Fitting a nanobody to the ribosomal silencing factor RsfS

The surface covered by this nanobody consists of a loop, the face of several strands, and a helical stretch with its trailing loop near the target's C-terminus. It mixes aliphatic and aromatic side chains with polar and acidic ones. The target is the ribosomal silencing factor RsfS from Candidatus Aerophobetes. All structures here are models, and the effects on binding are estimated from them without experimental testing.

Target sequence: MRISRRKRDLIPKRLIKDAIKIVEDKKAKDIVLLNLKEISTITDYFIICGGESSLHMRSIAQELEENLSKQGVTLLNPKDFMNNRWILLDFGSIVVHIFSQAGRDFYQLERLWADAGKTIVSDQ

Starting nanobody: QVQLVESGGGLVQAGDSLRLACAASGIGSKAPLMGWFRQAPGKEREYIARIERKDDKAYYADSVKGRYTISRDNAKNTAYLQMNSLKPEDTANYYCAALVYFKYSWYGEFTIYWGQGTQVTVSS

Folding the sequences together gives this model.
């Protein structure tokens, strides 16, 4: 049985909206959404944002994991919330990247998908 | 110690072909994604192409589509860039990048490595 294209698109949109609201409410910096549909087999979307400290980055990650878990969305990768440069949360159709400013500048993750549709959610 | 080493650059005439290689060493697993970028003097680094380990799926920037082909040898952890019908505007330093990301990995490893570049010069 085939799931229609329209039904699959709607499921990720709700997850994206919820994840973006969580990171916004936690005051994440420079929130960017990358659309990887049609240009990657890794996932459908990246949400990339910054934290001002390792404690701030951990707070964002914990809120994402706790809130999305209550909605039945399971974190698929091992927790590494103690990383002070780059925390990655893989929720399947979306992957959330939380960087320190130094980590964001060093890794330049967004350049690997420069051809992706990009939505700037906040630009502090 | 992880290293990405680009090779195959040089001076060629317009219309010529050139093949670049990027050998990744020190990575304990095969990189899920490798990519090529270029930087001309006074310009920002430009995305060219990337290839995913899964199904060897390749993606290209519009500026090189139809002229460049990216491929990989997973046994050697090496990416290749075949560049045909070269133009003087293709003159740049060409950089390789490798993304290490293992979805569902016990360690959740995620990072990006960049090479130091190989020069390609295309004369009229």
């Amino acid at each position: 049985m085939r799931i229609s294209r329209r039904k699959r698109d709607l499921i990720p949109k709700r997850l994206i909206k919820d994840a973006i609201k969580i990171v916004e409410d936690k005051k994440a910096k420079d929130i960017v959404l990358l659309n990887l549909k049609e240009i990657s087999t890794i996932t459908d979307y990246f949400i990339i944002c910054g934290g001002e400290s390792s404690l701030h980055m951990r707070s964002i990650a914990q809120e994402l994991e706790e809130n999305l878990s209550k909605q039945g969305v399971t974190l698929l990768n091992p927790k590494d919330f103690m990383n002070n440069r780059w925390i990655l949360l893989d929720f399947g159709s979306i992957v959330v990247h939380i960087f320190s400013q130094a980590g964001r500048d060093f890794y330049q993750l967004e350049r690997l998908w420069a051809d992706a549709g990009k939505t700037i959610v906040s630009d502090q | 110690q992880v290293q990405l080493v680009e090779s195959g650059g040089g001076l060629v005439q317009a219309g010529d072909s050139l093949r670049l290689a990027c050998a990744a060493s020190g990575i304990g697993s095969k990189a899920p994604l490798m990519g090529w970028f270029r930087q001309a003097p006074g310009k920002e680094r430009e995305y060219i192409a990337r290839i995913e380990r899964k199904d060897d799926k390749a993606y290209y920037a519009d500026s090189v589509k139809g002229r460049y082909t990216i491929s990989r040898d997973n046994a050697k952890n090496t990416a290749y860039l075949q560049m045909n019908s070269l133009k003087p505007e293709d003159t740049a330093n060409y950089y390789c990048a490798a993304l290490v990301y293992f979805k569902y990995s016990w360690y959740g490893e995620f990072t990006i490595y960049w090479g130091q570049g190989t020069q390609v010069t295309v004369s009229s």

Residues are numbered sequentially along each chain, not by an antibody convention. Each variant is compared with the baseline, the best design so far, and every edit is made in the binder.

The first variant changes tyrosine 101 to lysine and isoleucine 112 to tryptophan, and is a much poorer predicted binder. Both positions are in CDR3. In the baseline, Tyr101 rests against the target's Ile42 and Leu88 and hydrogen-bonds to its Asp90, while Ile112 sits among the target's Trp86, Tyr107, Leu109 and Leu112. The variant has no reliable binding pose. Placing a charge beside nonpolar residues or crowding a hydrophobic site could each be responsible.

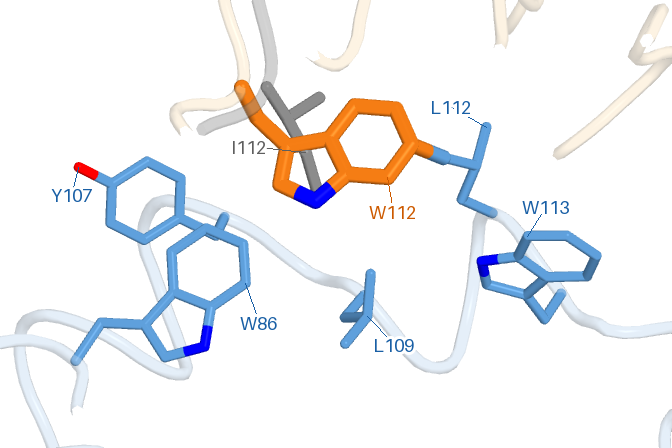
Isoleucine 112 to tryptophan near the target's Trp86, Tyr107, Leu109 and Leu112, with the old side chain gray, the new one orange and target residues blue. Each close-up shows one of several predicted models, with close polar atoms joined by dashes; the discussion ignores those that don't recur across predictions.

Changing proline 32 to glutamate and phenylalanine 110 to tryptophan gives a predicted gain. Position 32, in CDR1, has no persistent target contact before or after. In CDR3, Phe110 lies against the target's Trp86, Leu88 and His97, and Trp110 exchanges His97 for Ile42. The larger ring plausibly covers this nonpolar patch better, although the edits are not tested apart. The gain comes despite the loss of hydrogen bonds from the binder's Arg45, Tyr47 and Tyr101. Both edits enter the baseline.

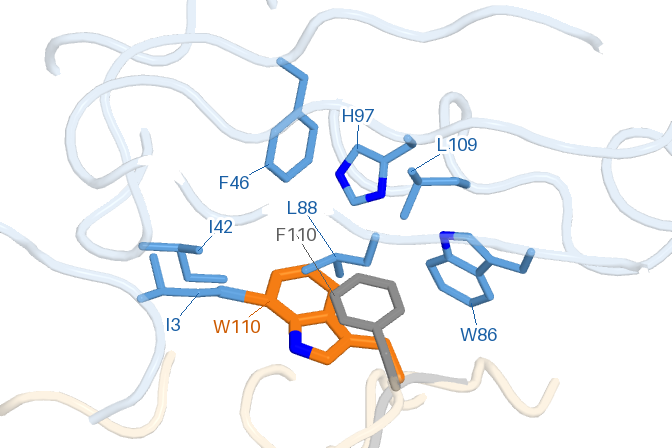
Phenylalanine 110 to tryptophan, with the target's Ile42, Phe46, Trp86, Leu88 and His97.

Changing lysine 103 to serine and tryptophan 106 to tyrosine is predicted to be neutral. Lys103 forms a salt bridge with the target's Asp90 in the starting design, but has no lasting contact in the current baseline, and neither does serine. Either aromatic residue at 106 only grazes the target's Pro78. These CDR3 positions appear peripheral in this pose, and the baseline is unchanged.

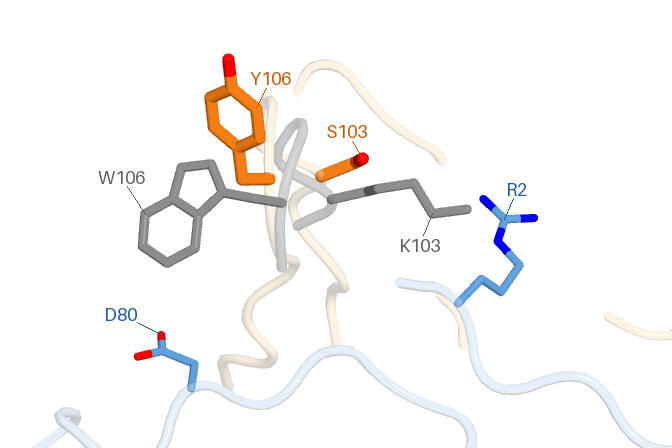
Tryptophan 106 to tyrosine and lysine 103 to serine, with the target's Arg2 and Asp80.

Isoleucine 112 to tyrosine, on its own, produces a large predicted loss. Isoleucine's compact, branched side chain meets the target's Trp86, Tyr107, Leu109 and Leu112, whereas tyrosine leaves the complex without a dependable pose. A long, rigid ring with a polar tip probably fits this hydrophobic site badly.

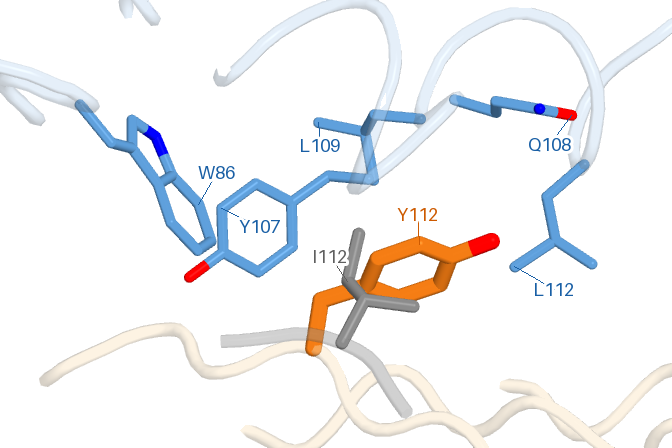
Isoleucine 112 to tyrosine, with the target's Trp86, Tyr107, Leu109 and Leu112.

With threonine 111 to isoleucine and isoleucine 112 to leucine, the design ranks far worse. In the baseline, Thr111 of CDR3 only brushes the target's Trp86 and Tyr107, next to the well-packed Ile112. No convincing complex emerges after the edits. Leucine preserves size and hydrophobicity but moves the branch point, so the site may be sensitive to shape. The loss could equally come from position 111.

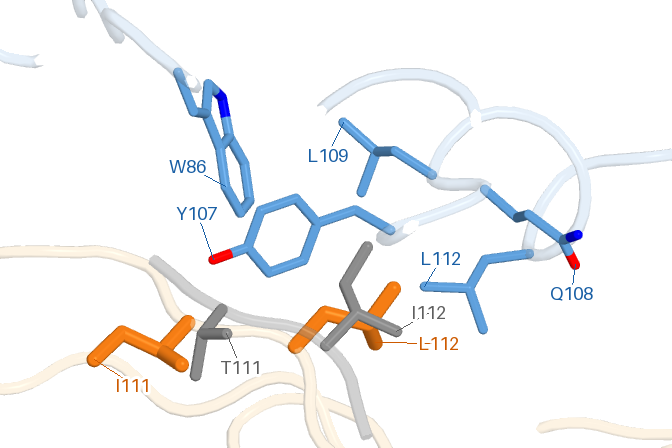
Isoleucine 112 to leucine and threonine 111 to isoleucine, with the target's Trp86, Tyr107, Leu109 and Leu112.

For leucine 33 to phenylalanine together with tyrosine 107 to proline, the predicted effect is negative. Phe33 in CDR1 keeps leucine's contacts with the target's Leu112 and Trp113, and Pro107 in CDR3 still touches the target's Asp80. The differences lie elsewhere. The binder's Arg50 loses its hold on Leu112 and Trp113, and its Phe37 leaves the target's Arg111, although its Tyr101 regains contact with Leu88 and Asp90. The bulkier ring may displace its neighbors, or proline may reshape CDR3.

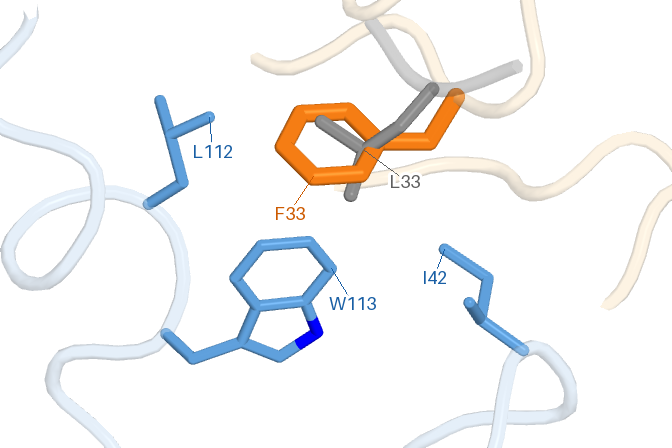
Leucine 33 to phenylalanine, with the target's Ile42, Leu112 and Trp113.

Changing leucine 33 to tryptophan and tyrosine 59 to threonine is predicted to be strongly deleterious. Leu33 normally lies against the target's Leu112 and Trp113, and Tyr59 of CDR2 covers the target's Ile39 and Ser40. The variant cannot be placed with confidence. Tryptophan may be too large for its space, and threonine may be too short to reach the target's loop.

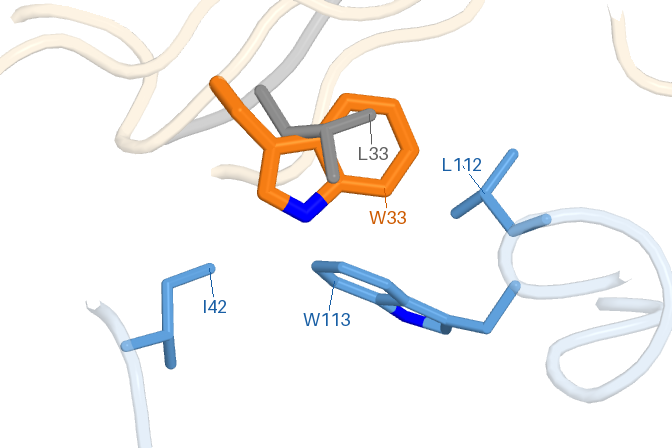
Leucine 33 to tryptophan, with the target's Ile42, Leu112 and Trp113.

The pairing of tyrosine 107 to isoleucine with isoleucine 112 to arginine yields a far poorer predicted binder. The binder's Tyr107 had rested on the target's Asp80, and its Ile112 in the hydrophobic site beside Trp86. The new pose is uncertain. Burying a long, charged side chain among aromatic rings and leucines is likely to be costly, though the edit at 107 may contribute.

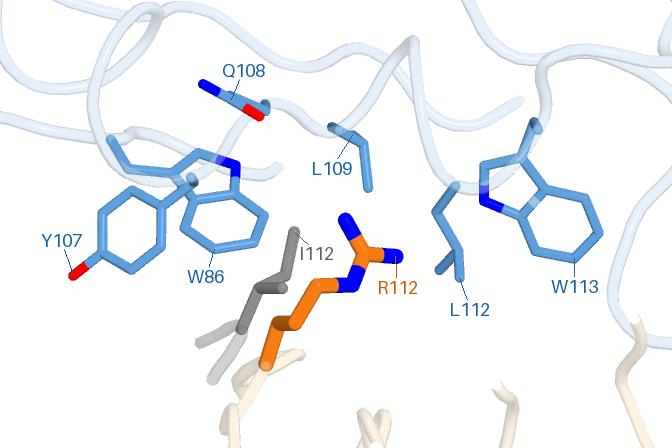
Isoleucine 112 to arginine, with the target's Trp86, Tyr107, Leu109, Leu112 and Trp113.

Arginine 50 to glutamine brings a large predicted loss. In the baseline this CDR2 arginine hydrogen-bonds to the backbone of the target's Ile39 and Leu112, lies against Trp113 and forms a salt bridge with Asp115, tying together separate parts of the surface. Glutamine can donate hydrogen bonds but is shorter and uncharged, which may be why no reliable pose remains.

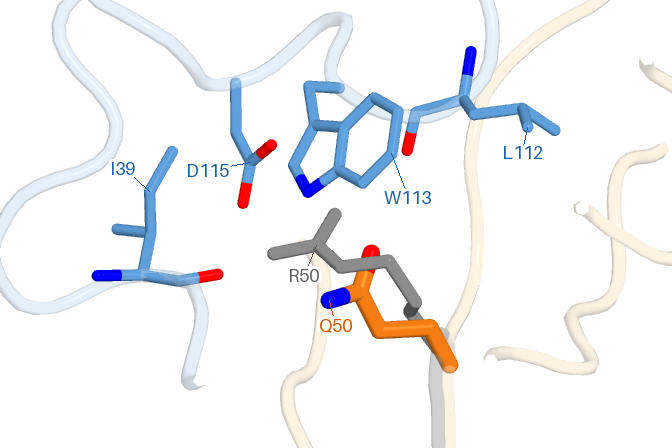
Arginine 50 to glutamine, overlaid on the earlier design's pose, with the target's Ile39, Leu112, Trp113 and Asp115.

Changing leucine 33 to valine and tyrosine 59 to methionine gives a better predicted binder. Val33 keeps the target's Trp113 and touches Ile42 in place of Leu112. Met59 stays on the target's Ile39 but gives up Ser40. Nearby, the binder's Lys57 reaches Ile39 and the backbone of Glu38, and its Tyr47 recovers a hydrogen bond to Asp115. A smaller residue at 33 and a flexible one at 59 may let the surfaces settle together, but neither can be credited alone. This variant becomes the baseline.

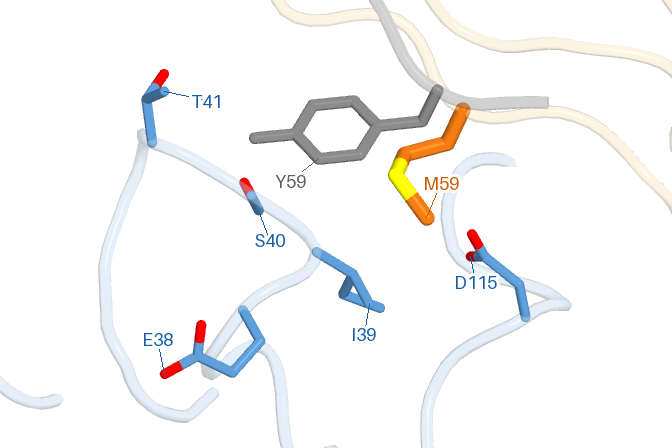
Tyrosine 59 to methionine, with the target's Glu38, Ile39, Ser40 and Asp115.

With arginine 50 to methionine, the design ranks much worse. Methionine could mimic the nonpolar stem that arginine lays against the target's Trp113, but it offers neither the hydrogen bonds to the backbone nor the charge for Asp115. The model finds no trustworthy pose, suggesting that packing alone is insufficient here.

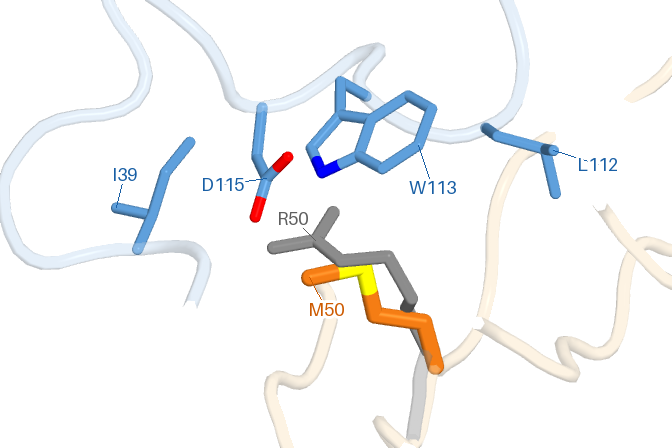
Arginine 50 to methionine, superimposed on the earlier design's pose, with the target's Ile39, Leu112, Trp113 and Asp115.

Combining arginine 50 to tyrosine with isoleucine 112 to tryptophan has a strongly negative predicted effect. The edits remove both the salt bridge to the target's Asp115 and the compact side chain beside its Leu109 and Leu112, and the binding mode becomes uncertain. Each position has already proved sensitive on its own, so either edit might suffice.

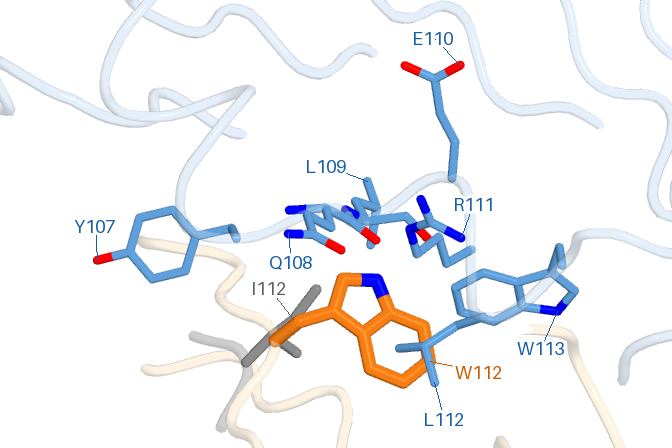
Isoleucine 112 to tryptophan, overlaid on the earlier design's pose, with the target's Tyr107, Leu109, Leu112 and Trp113.

Arginine 50 to glycine is predicted to be highly deleterious. Removing the side chain leaves nothing to reach the target's Ile39, Leu112, Trp113 or Asp115, and no credible pose is found. Since polar, nonpolar and minimal replacements all fare alike, arginine's combination of length, charge and hydrogen bonding seems to be what matters.

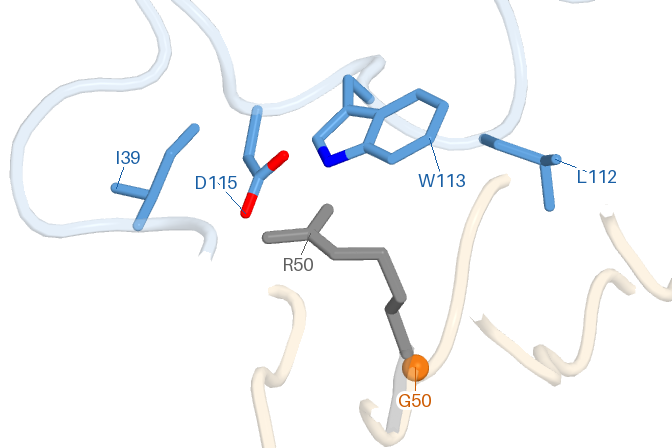
Arginine 50 to glycine, placed on the earlier design's pose, with the target's Ile39, Leu112, Trp113 and Asp115.

A variant carrying lysine 54 to serine and leucine 99 to proline ranks far worse. In the baseline, Lys54 of CDR2 touches the target's Thr41, and Leu99, at the base of CDR3, lies against its Trp113. The variant lacks a well-defined pose. Proline may both reduce that hydrophobic contact and distort the backbone, while the effect of shortening Lys54 cannot be separated out.

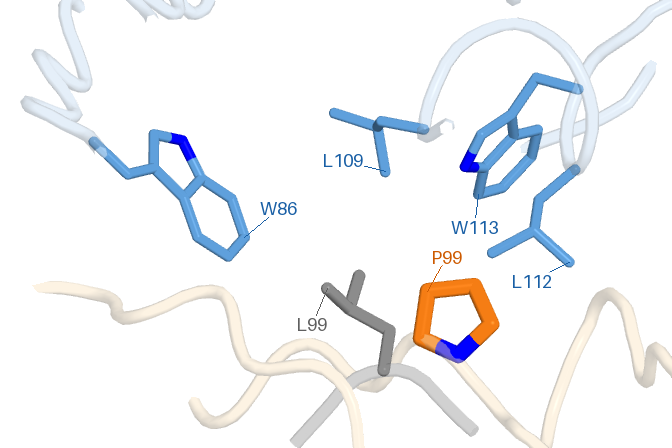
Leucine 99 to proline, with the target's Trp86, Leu109, Leu112 and Trp113.

Leucine 99 to aspartate alone makes a much poorer predicted binder. Leucine presents a nonpolar surface to the target's Trp113, whereas aspartate would put a carboxylate there, which is expensive to remove from water. The pose is again unreliable, consistent with a need for hydrophobic packing at this position.

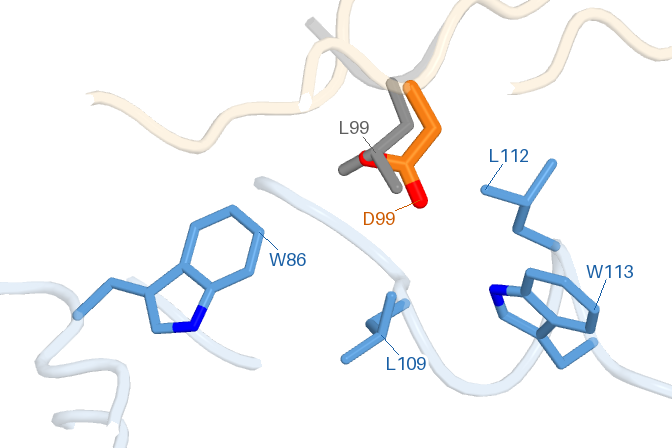
Leucine 99 to aspartate, with the target's Trp86, Leu109, Leu112 and Trp113.

Threonine 111 to tryptophan results in a large predicted loss. Threonine makes only light contact with the target's Trp86 and Tyr107, and tryptophan packs against that tyrosine, so the contacts do not explain the result. Both replacements tried here are larger and less polar than threonine, and may disturb CDR3 around the binder's Trp110 and Ile112.

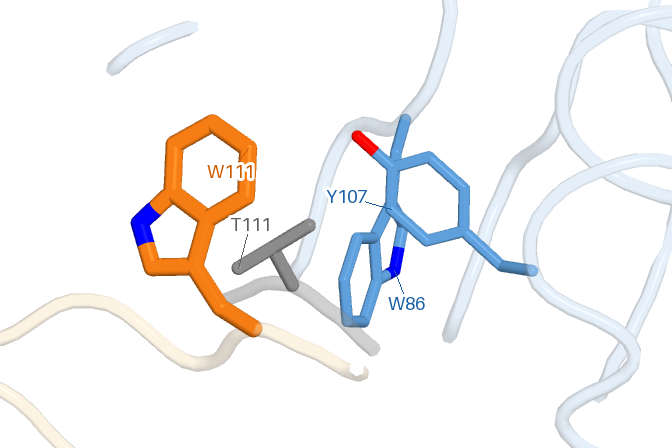
Threonine 111 to tryptophan, with the target's Trp86 and Tyr107.

Glutamate 52 to serine is predicted to be beneficial. In CDR2, Glu52 hydrogen-bonds to the target's Ser40 and Thr41, whereas Ser52 instead rests against Ile39, and the binder shifts on the target. The binder's Glu32, previously without a stable partner, now hydrogen-bonds to Ser40 and touches Ile42. Its Val33 moves from Ile42 and Trp113 to the target's Leu112, and its Arg50 releases the backbone of Ile39. The shorter side chain apparently permits a better overall fit, even at the cost of its own hydrogen bonds. The edit is kept.

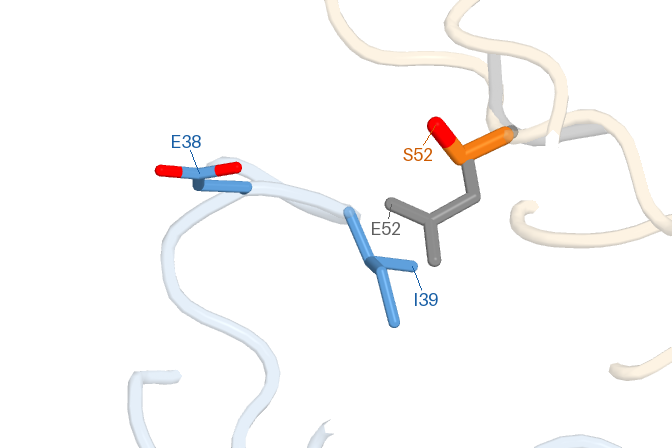
Glutamate 52 to serine, with the old binder overlaid on the new pose and the target's Glu38 and Ile39 drawn.

This variant is the best design overall, a far better predicted binder than the start, with a confidently modeled interface. It carries proline 32 to glutamate, leucine 33 to valine, glutamate 52 to serine, tyrosine 59 to methionine and phenylalanine 110 to tryptophan.

Final nanobody: QVQLVESGGGLVQAGDSLRLACAASGIGSKAEVMGWFRQAPGKEREYIARISRKDDKAMYADSVKGRYTISRDNAKNTAYLQMNSLKPEDTANYYCAALVYFKYSWYGEWTIYWGQGTQVTVSS

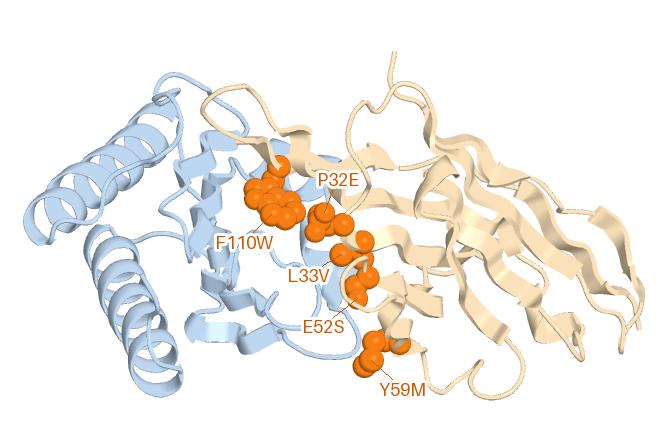
The whole final complex, with the target pale blue, the binder pale orange and side chains that differ from the start as orange spheres.

The predictions favor a hydrophobic core supplied by CDR3. In the final model, the binder's Trp110 spreads over the target's Leu36, Ile42, Thr43, Phe46, Leu88 and Val95. Its Ile112 fits against the target's Tyr107, Leu109 and Leu112, and its Leu99 against Phe46 and Trp113. Around this core, the binder's Arg50 bonds to the backbone of the target's Leu112, while framework residues Phe37, Arg45 and Tyr47 hold the stretch from Arg111 to Asp115. The target's loop from Lys37 to Ile42 is met by the binder's Glu32, Ser52, Lys54 and Lys57. Methionine at 59 accompanies a gain but has no contact in the final pose.

For this target, then, the models favor a large aromatic side chain at binder position 110, isoleucine at 112, leucine at 99, arginine at 50, and small residues at 33, 52 and 111. They disfavor replacing Arg50, putting rings or charge at 112, putting aspartate or proline at 99, and adding bulk at 33 or 111, with the caution that several of these preferences rest on paired edits.